# Mutating a minibinder against a bacterial four-helix bundle protein

The target is a four-helix bundle protein from bacteria of the candidate phyla.

Target sequence: MSNQIQNPNDSKGEPLVPYGASKKRYDLGERTAKFGEEIIEFCQSLPNMLVNRPLINQLVRAGTSIGANYMEADGAESKKDFQHKISIAKKESKETMHWLRMVAKANPAKQEKCRTLWKEAHEFTLIFSSILKKKK

Starting binder, 64 residues: SDEELERLMSSFKSRGSANIAKAVFRFLKQAKENGDDPEEIADIMKNLLRFLKYFKARYDRRNQ

The predicted pose of the binder on its target:
């Protein structure tokens, strides 16, 4: 799988093209909410092992926080508050990638699902970075 | 609080949204039964309730 990103320098308005998706089916609020749902369901599929419990707790917290912070940004009344909430959503997306890597190490049989979720969290970091690069 | 969680769960009317609420409830119940740190469980519960409220609001609007 390529880890290259397309030229992100086109920074007018909202991101012009979300990576790998059709143009108008995107509702970022919906996408992040579905991601949180998938994270919870994935964590429930993990074996009941002692090592998994703290990893699961962290992954659930981080993964569900992405959408929660984005939706608060969507309702923000100032640009500074909006940017702050987006930066938190980006931080939580990065943290989710970290915990997915830890879960994949502890649960080799789940590596494919971890990679799928990791790719989506990575796309969130790119989307939020693009949003933060816009001014005014 | 278990009462706040139960009230929120009963507010989910569709089968799709009720499934995620049940998964959250089961996750929190399991964490309590496993003897996880009570302060950590409380913190996670607050975050999950916040998530559920936003999920429900978004889901209901889309399906109305």

The site lies mainly on two helical stretches of the target, G29 to Q44 and R53 to M71, which mix small, hydrophobic and charged side chains. All structures and effects on binding come from computer prediction, and none is measured. Each variant is built on the current lead, the best design so far, and compared with it.

## 1. Position 31

The predicted binding call for A to M at position 31 is a gain. The starting binder has no reliable placement on the target, whereas M31, in the binder's second helix, rests against target N57. Its longer side chain may supply packing that alanine cannot reach. This variant becomes the current lead.

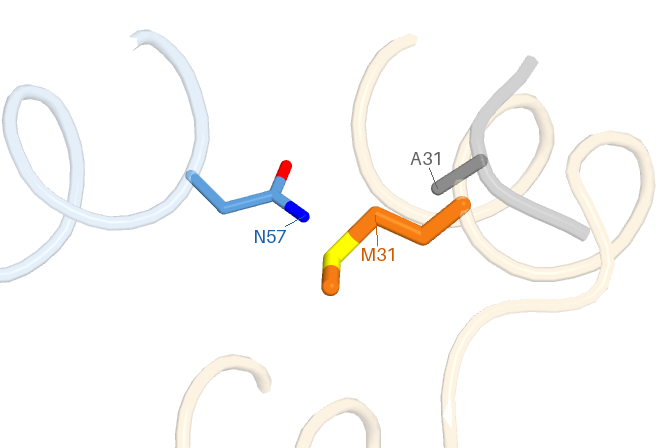
A to M at position 31 beside target N57, with the old side chain gray, the new one orange and target residues blue. These views use one predicted model apiece and draw its polar contacts as dashes; the text counts only contacts that most of the models share.

## 2. Positions 20, 53 and 54

Introducing I to L at position 20, K to R at 53 and Y to P at 54 gives a predicted decline in binding. Binder L20 keeps target E37 but trades I40 for A33. In the binder's third helix, Y54 lies against target A68, M71 and E72, while proline reaches only M71. Binder position 53 makes no lasting contact either way. Binder F27 and D36 also lose target N57, so no single cause stands out.

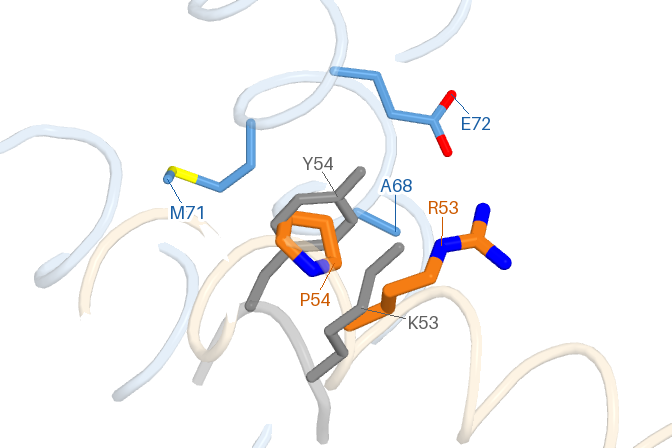
Y to P at position 54 and K to R at 53, with target A68, M71 and E72.

## 3. Positions 36, 43 and 50

After D to H at position 36, D to E at 43 and R to K at 50, the binder is predicted to hold the target more loosely than the current lead does. In a binder loop, histidine gives up the salt bridge from D36 to target R53 and its hydrogen bond to N57, leaving only packing on R53. Binder K50 keeps a salt bridge to target E72 but loses A68, and binder E43 has no stable partner. The lost charge pair is one plausible cause.

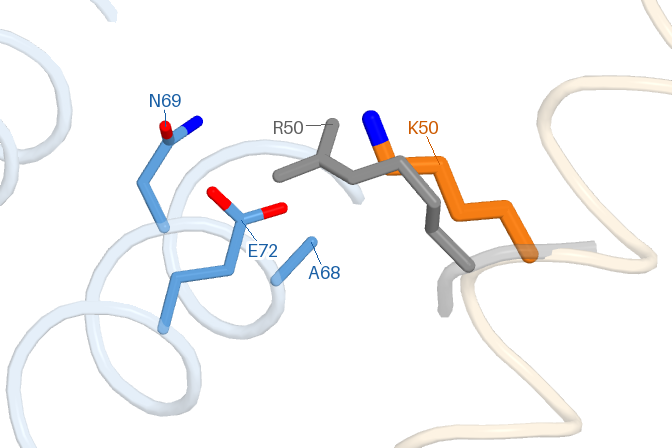
R to K at position 50, with target A68, N69 and E72.

## 4. Positions 26 and 50

The computed outcome for R to I at position 26 with R to K at 50 is a loss. Binder R26 only grazes target Q44, and isoleucine makes no persistent contact. Binder K50 retains both the packing on target A68 and the salt bridge to E72. These small differences do not explain the result.

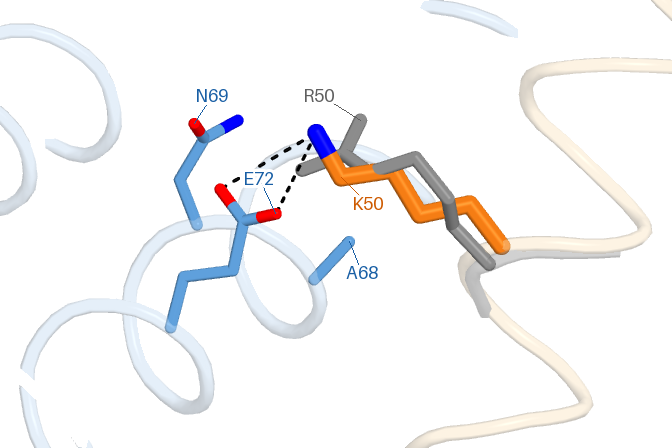
R to K at position 50 beside target A68, N69 and E72.

## 5. Positions 26, 27 and 50

The variant with R to A at position 26, F to W at 27 and R to Q at 50 performs far worse in the prediction, and its placement becomes unreliable. Binder F27 sits against target I56, N57 and V60, where tryptophan may be too bulky. Glutamine also lacks the charge that pairs binder R50 with target E72, and alanine removes the side chain near target Q44.

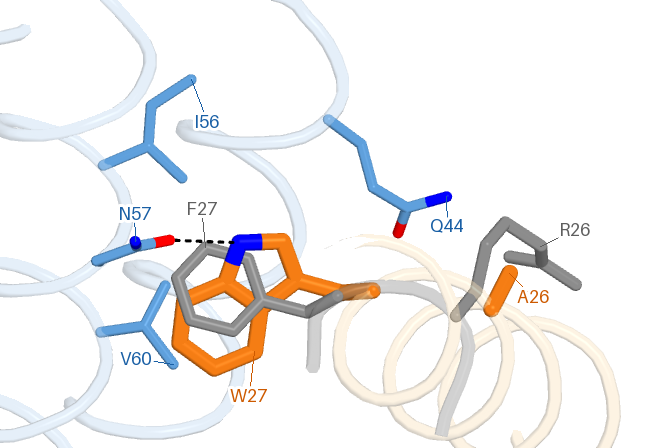
F to W at position 27 and R to A at 26, with target Q44, I56, N57 and V60.

## 6. Positions 47, 55 and 57

With N to V at position 47, F to Y at 55 and A to K at 57, binding is predicted to be enhanced. Binder V47 extends its packing from target R61 to T64 and S65. Binder Y55 still lies on target A33 and E37, and its hydroxyl allows a hydrogen bond to E37. Binder K57 finds no regular partner. Both the wider packing and the new bond may contribute, and all three mutations pass into the current lead.

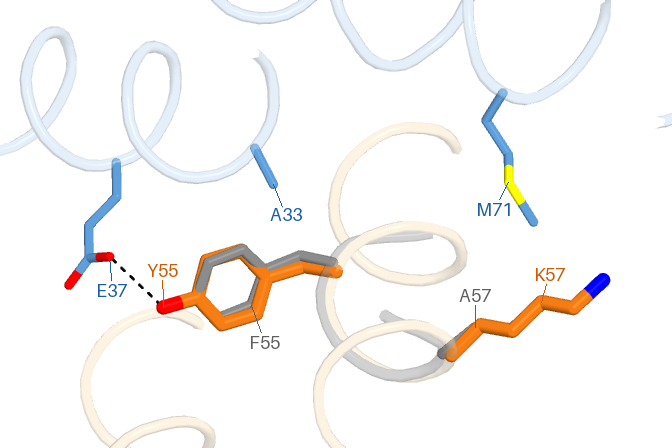
F to Y at position 55 and A to K at 57, with target A33, E37 and M71.

## 7. Positions 58 and 62

The predicted call for R to L at position 58 with R to K at 62 is a gain. Binder R58 forms a salt bridge with target D27 and touches G29. Leucine gives up that bridge but packs against target G29, E30 and M71, suggesting that nonpolar contact suits this end of the site. Binder K62, in a loop, preserves the salt bridge to target E30. Both mutations are kept.

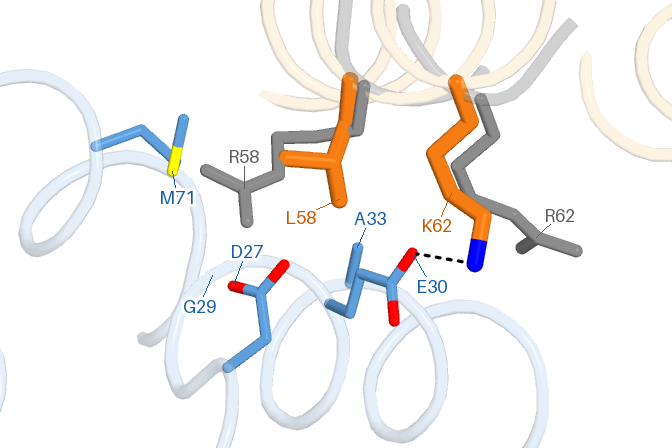
R to L at position 58 and R to K at 62, with target D27, G29, E30, A33 and M71.

## 8. Positions 20, 26 and 44

Introducing I to L at position 20, R to N at 26 and I to T at 44 brings a computed decline. Binder position 20 still meets target E37, and position 26 still brushes target Q44. Binder I44 spans target N57 and R61, but the smaller, more polar threonine reaches only R61, which may account for the loss.

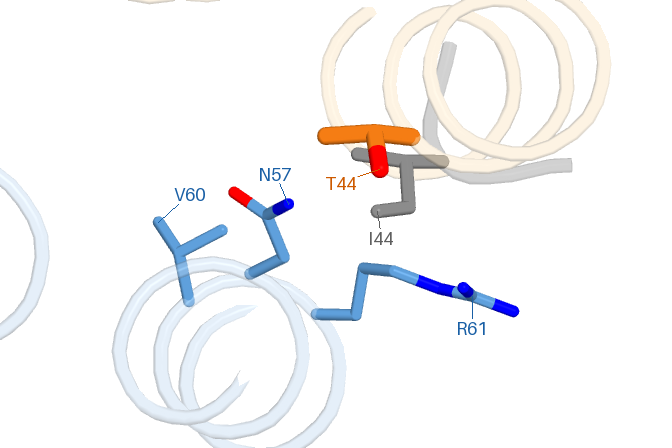
I to T at position 44, with target N57, V60 and R61.

## 9. Positions 16, 30 and 43

After G to K at position 16, Q to N at 30 and D to A at 43, the binder is expected to hold on about as tightly as the current lead. Binder K16 gains only glancing contact with target K34 and E37. The other two positions have no consistent partner before or after. The current lead stands.

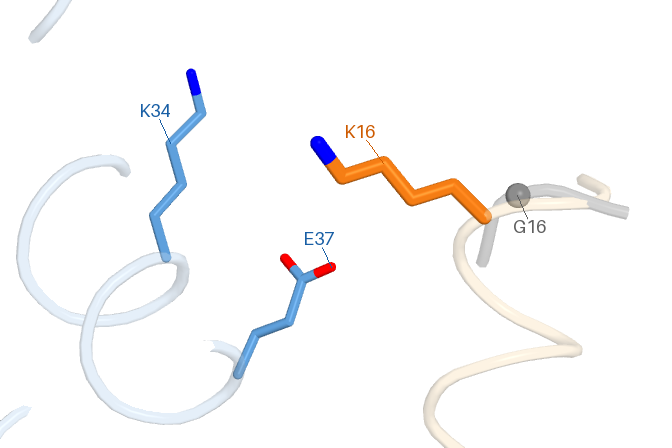
G to K at position 16, with target K34 and E37.

## 10. Positions 31, 36 and 48

The modelled outcome for M to R at position 31, D to N at 36 and L to I at 48 is a large loss. Binder R31 merely skims target I56 and N57, where methionine packs on N57. Binder position 36 moves its hydrogen bond from target N57 to R53. Binder I48 keeps target V60 but loses T64, perhaps because it branches closer to the backbone than leucine. The three effects cannot be separated.

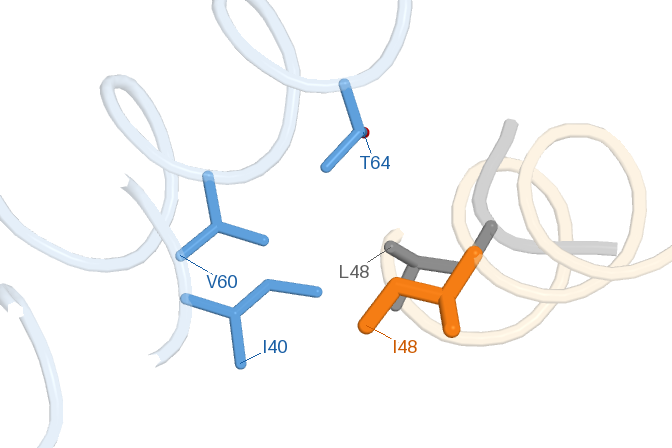
L to I at position 48, with target I40, V60 and T64.

## 11. Position 43

The variant with D to A at position 43 is predicted to perform on par with the current lead. Neither side chain engages the target steadily, which probably explains the tolerance, although binder V47 loses target R61. The mutation is not retained.

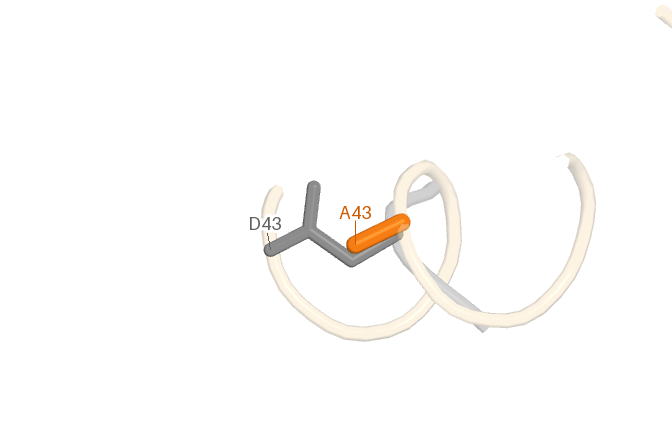
D to A at position 43, with no target residue near enough to draw.

## 12. Position 54

With Y to P at position 54 alone, predicted binding is reduced. Proline keeps target M71 but loses E72, and because it lacks a backbone NH it may also distort the helix. Binder Y55 loses its hydrogen bond to target E37, and V47 loses target S65. Binder F27 and L48 gain target I40, and R26 gains a backbone hydrogen bond to target Q44, but these evidently do not compensate.

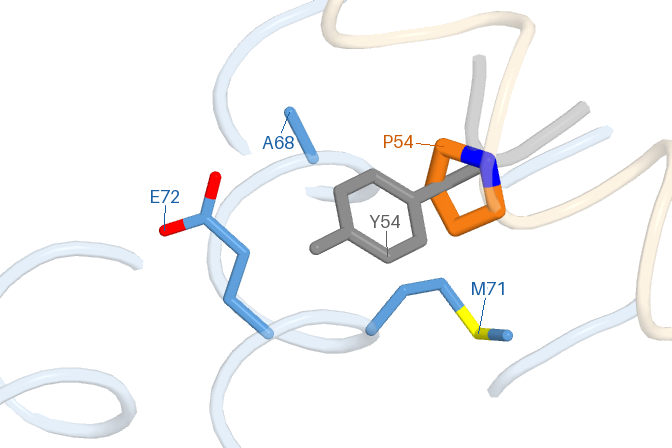
Y to P at position 54, with target A68, M71 and E72.

## 13. Positions 22 and 54

The predicted call for K to R at position 22 with Y to P at 54 is a large loss. Proline again retains only target M71, and the hydrogen bond from binder Y55 moves from target E37 to T32. Binder position 22 has no lasting contact with either side chain, so the contacts leave unclear why this pair fares worse than proline alone.

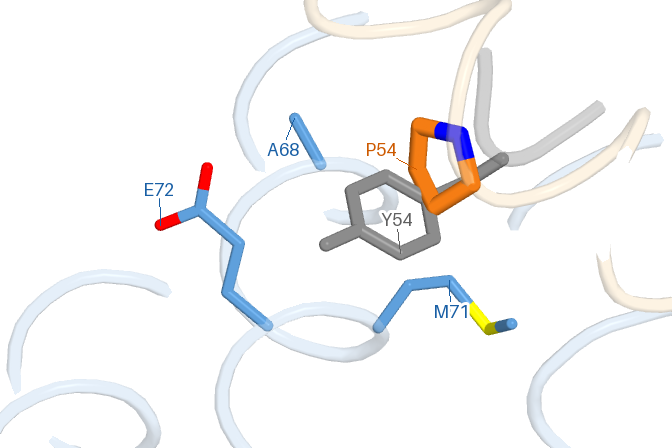
Y to P at position 54 beside target A68, M71 and E72.

## 14. Positions 27, 40 and 62

Introducing F to L at position 27, E to M at 40 and K to E at 62 gives a steep predicted decline. Binder L27 keeps target V60 and gains Q44, but loses I56 and N57. Binder M40 packs on target N57, which glutamate only grazes. At binder position 62, the salt bridge to target E30 becomes a meeting of like charges. Repulsion and the missing aromatic ring are both plausible causes.

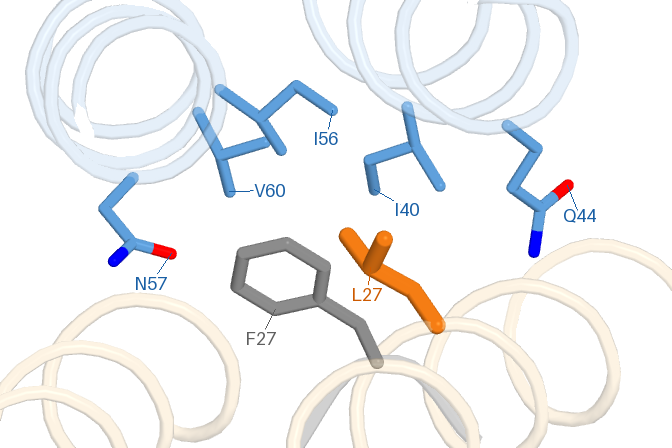
F to L at position 27, with target I40, Q44, I56, N57 and V60.

## 15. Positions 44 and 50

After I to L at position 44 and R to V at 50, the modelled hold is looser than the current lead's. Binder L44 loses target N57, as threonine does, suggesting that shape matters here as well as hydrophobicity. Binder V50 packs on target A68 and E72 and removes a like-charge approach to K85, but forfeits the salt bridge to E72 and a hydrogen bond to N69.

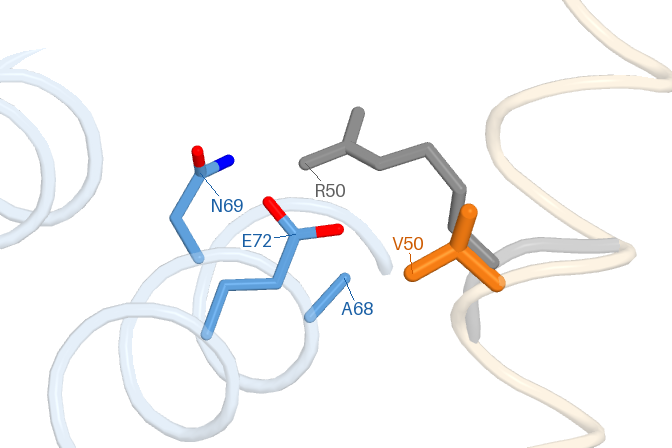
R to V at position 50, with target A68, N69 and E72.

## 16. Positions 40 and 55

The computed outcome for E to R at position 40 with Y to E at 55 is a wash. Binder position 40 stays at the fringe of target N57 and Q58, while binder E55 loses the tyrosine's contacts with target A33 and E37. The binder shifts, bringing its I20 onto target A33 and G36 and its V24 onto target T64, which may offset the loss. The current lead is unchanged.

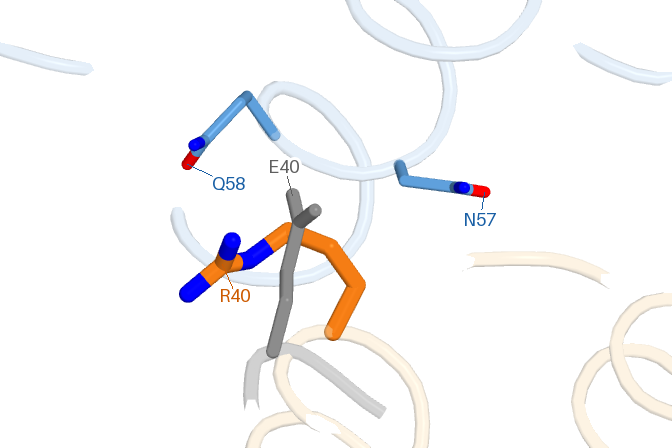
E to R at position 40, with target N57 and Q58.

## 17. Positions 12, 16 and 54

The variant with F to V at position 12, G to K at 16 and Y to P at 54 is predicted to outperform the current lead. Binder V12, in a loop, stays out of steady contact. Binder P54 touches target M71, with much the same surrounding changes as in variant 12. Binder K16, however, now forms a salt bridge with target E30, which is absent in variant 9. Proline may reposition the binder so that lysine reaches this partner, though a role for V12 cannot be excluded. All three mutations are kept.

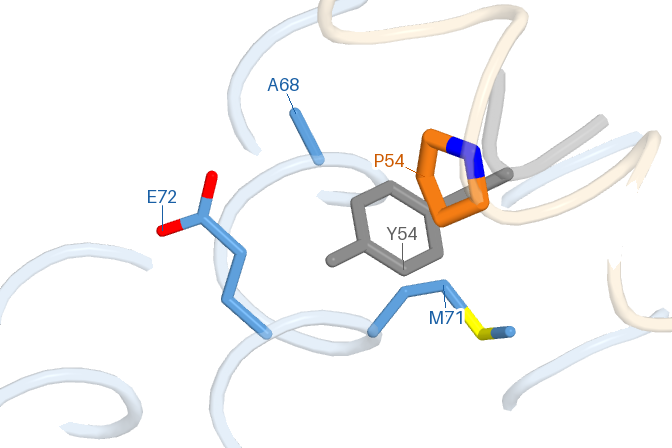
Y to P at position 54, shown against target A68, M71 and E72.

## 18. Positions 26, 44 and 47

With R to K at position 26, I to D at 44 and V to A at 47, predicted binding is sharply reduced and no dependable placement remains. In the current lead, binder R26 makes a backbone hydrogen bond to target Q44, while binder I44 and V47 pack on target N57 and R61 respectively. Putting a charge at one packing position while shortening the other probably undermines this patch.

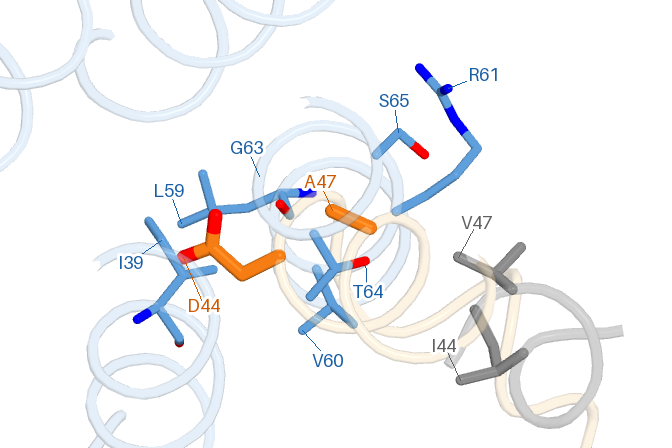
I to D at position 44 and V to A at 47, laid onto the earlier design's pose, with target I39, L59, V60, R61, G63, T64 and S65.

## 19. Position 54

The predicted call for P to V at position 54 is a loss. Both residues pack on target M71, so the contacts offer no explanation. In this background, the backbone constraint of proline may be what matters.

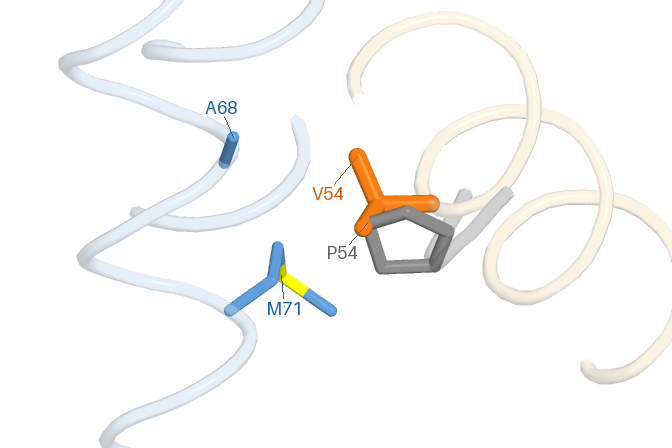
P to V at position 54, with target A68 and M71.

## What the predictions favor

The best design is variant 17, which combines the mutations of variants 1, 6, 7 and 17. It has a confidently modelled interface and is predicted to bind far better than the start.

Final sequence: SDEELERLMSSVKSRKSANIAKAVFRFLKQMKENGDDPEEIADIMKVLLRFLKPYKKLYDRKNQ

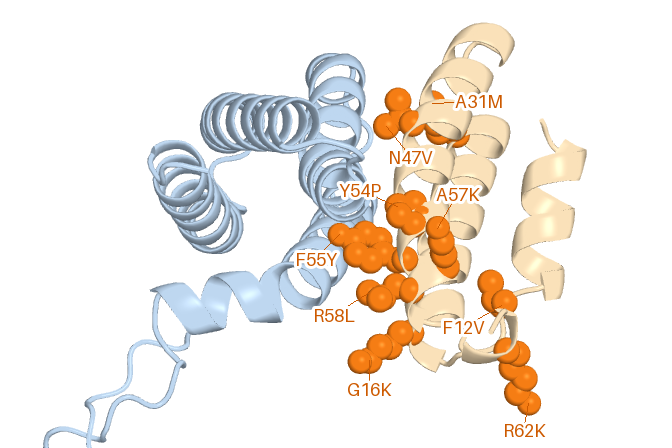
The final complex, with the target pale blue, the binder pale orange and side chains that differ from the start as orange spheres.

The predictions favor a hydrophobic center. Binder F27 covers target I40, Q44, I56 and V60, binder L48 meets target I40, V60 and T64, and the unvaried binder F51 lies over the small target residues A33, G36 and T64. The branched binder residues I44 and V47 pack on target N57 and R61. Binder P54, Y55 and L58 gather around target M71, with Y55 also hydrogen bonding to target T32 and the A33 backbone, although variant 16 shows that a shifted pose can do without this tyrosine.

Around that center, the predictions favor complementary polar groups: binder K16 and Y59 at target E30, binder D36 at target R53, binder Q30 at target Q44 and binder E40 at target N57. Binder M31 helps establish the first pose but is not among the final contacts, and binder position 43 tolerates alanine.

The changes to avoid, mostly inferred from combined mutations, are resizing binder F27, replacing binder I44, L48 or R50, removing the charge of binder D36 and placing an acid near target E30. Proline at binder position 54 is favored only in context, in the design that also carries V12 and K16.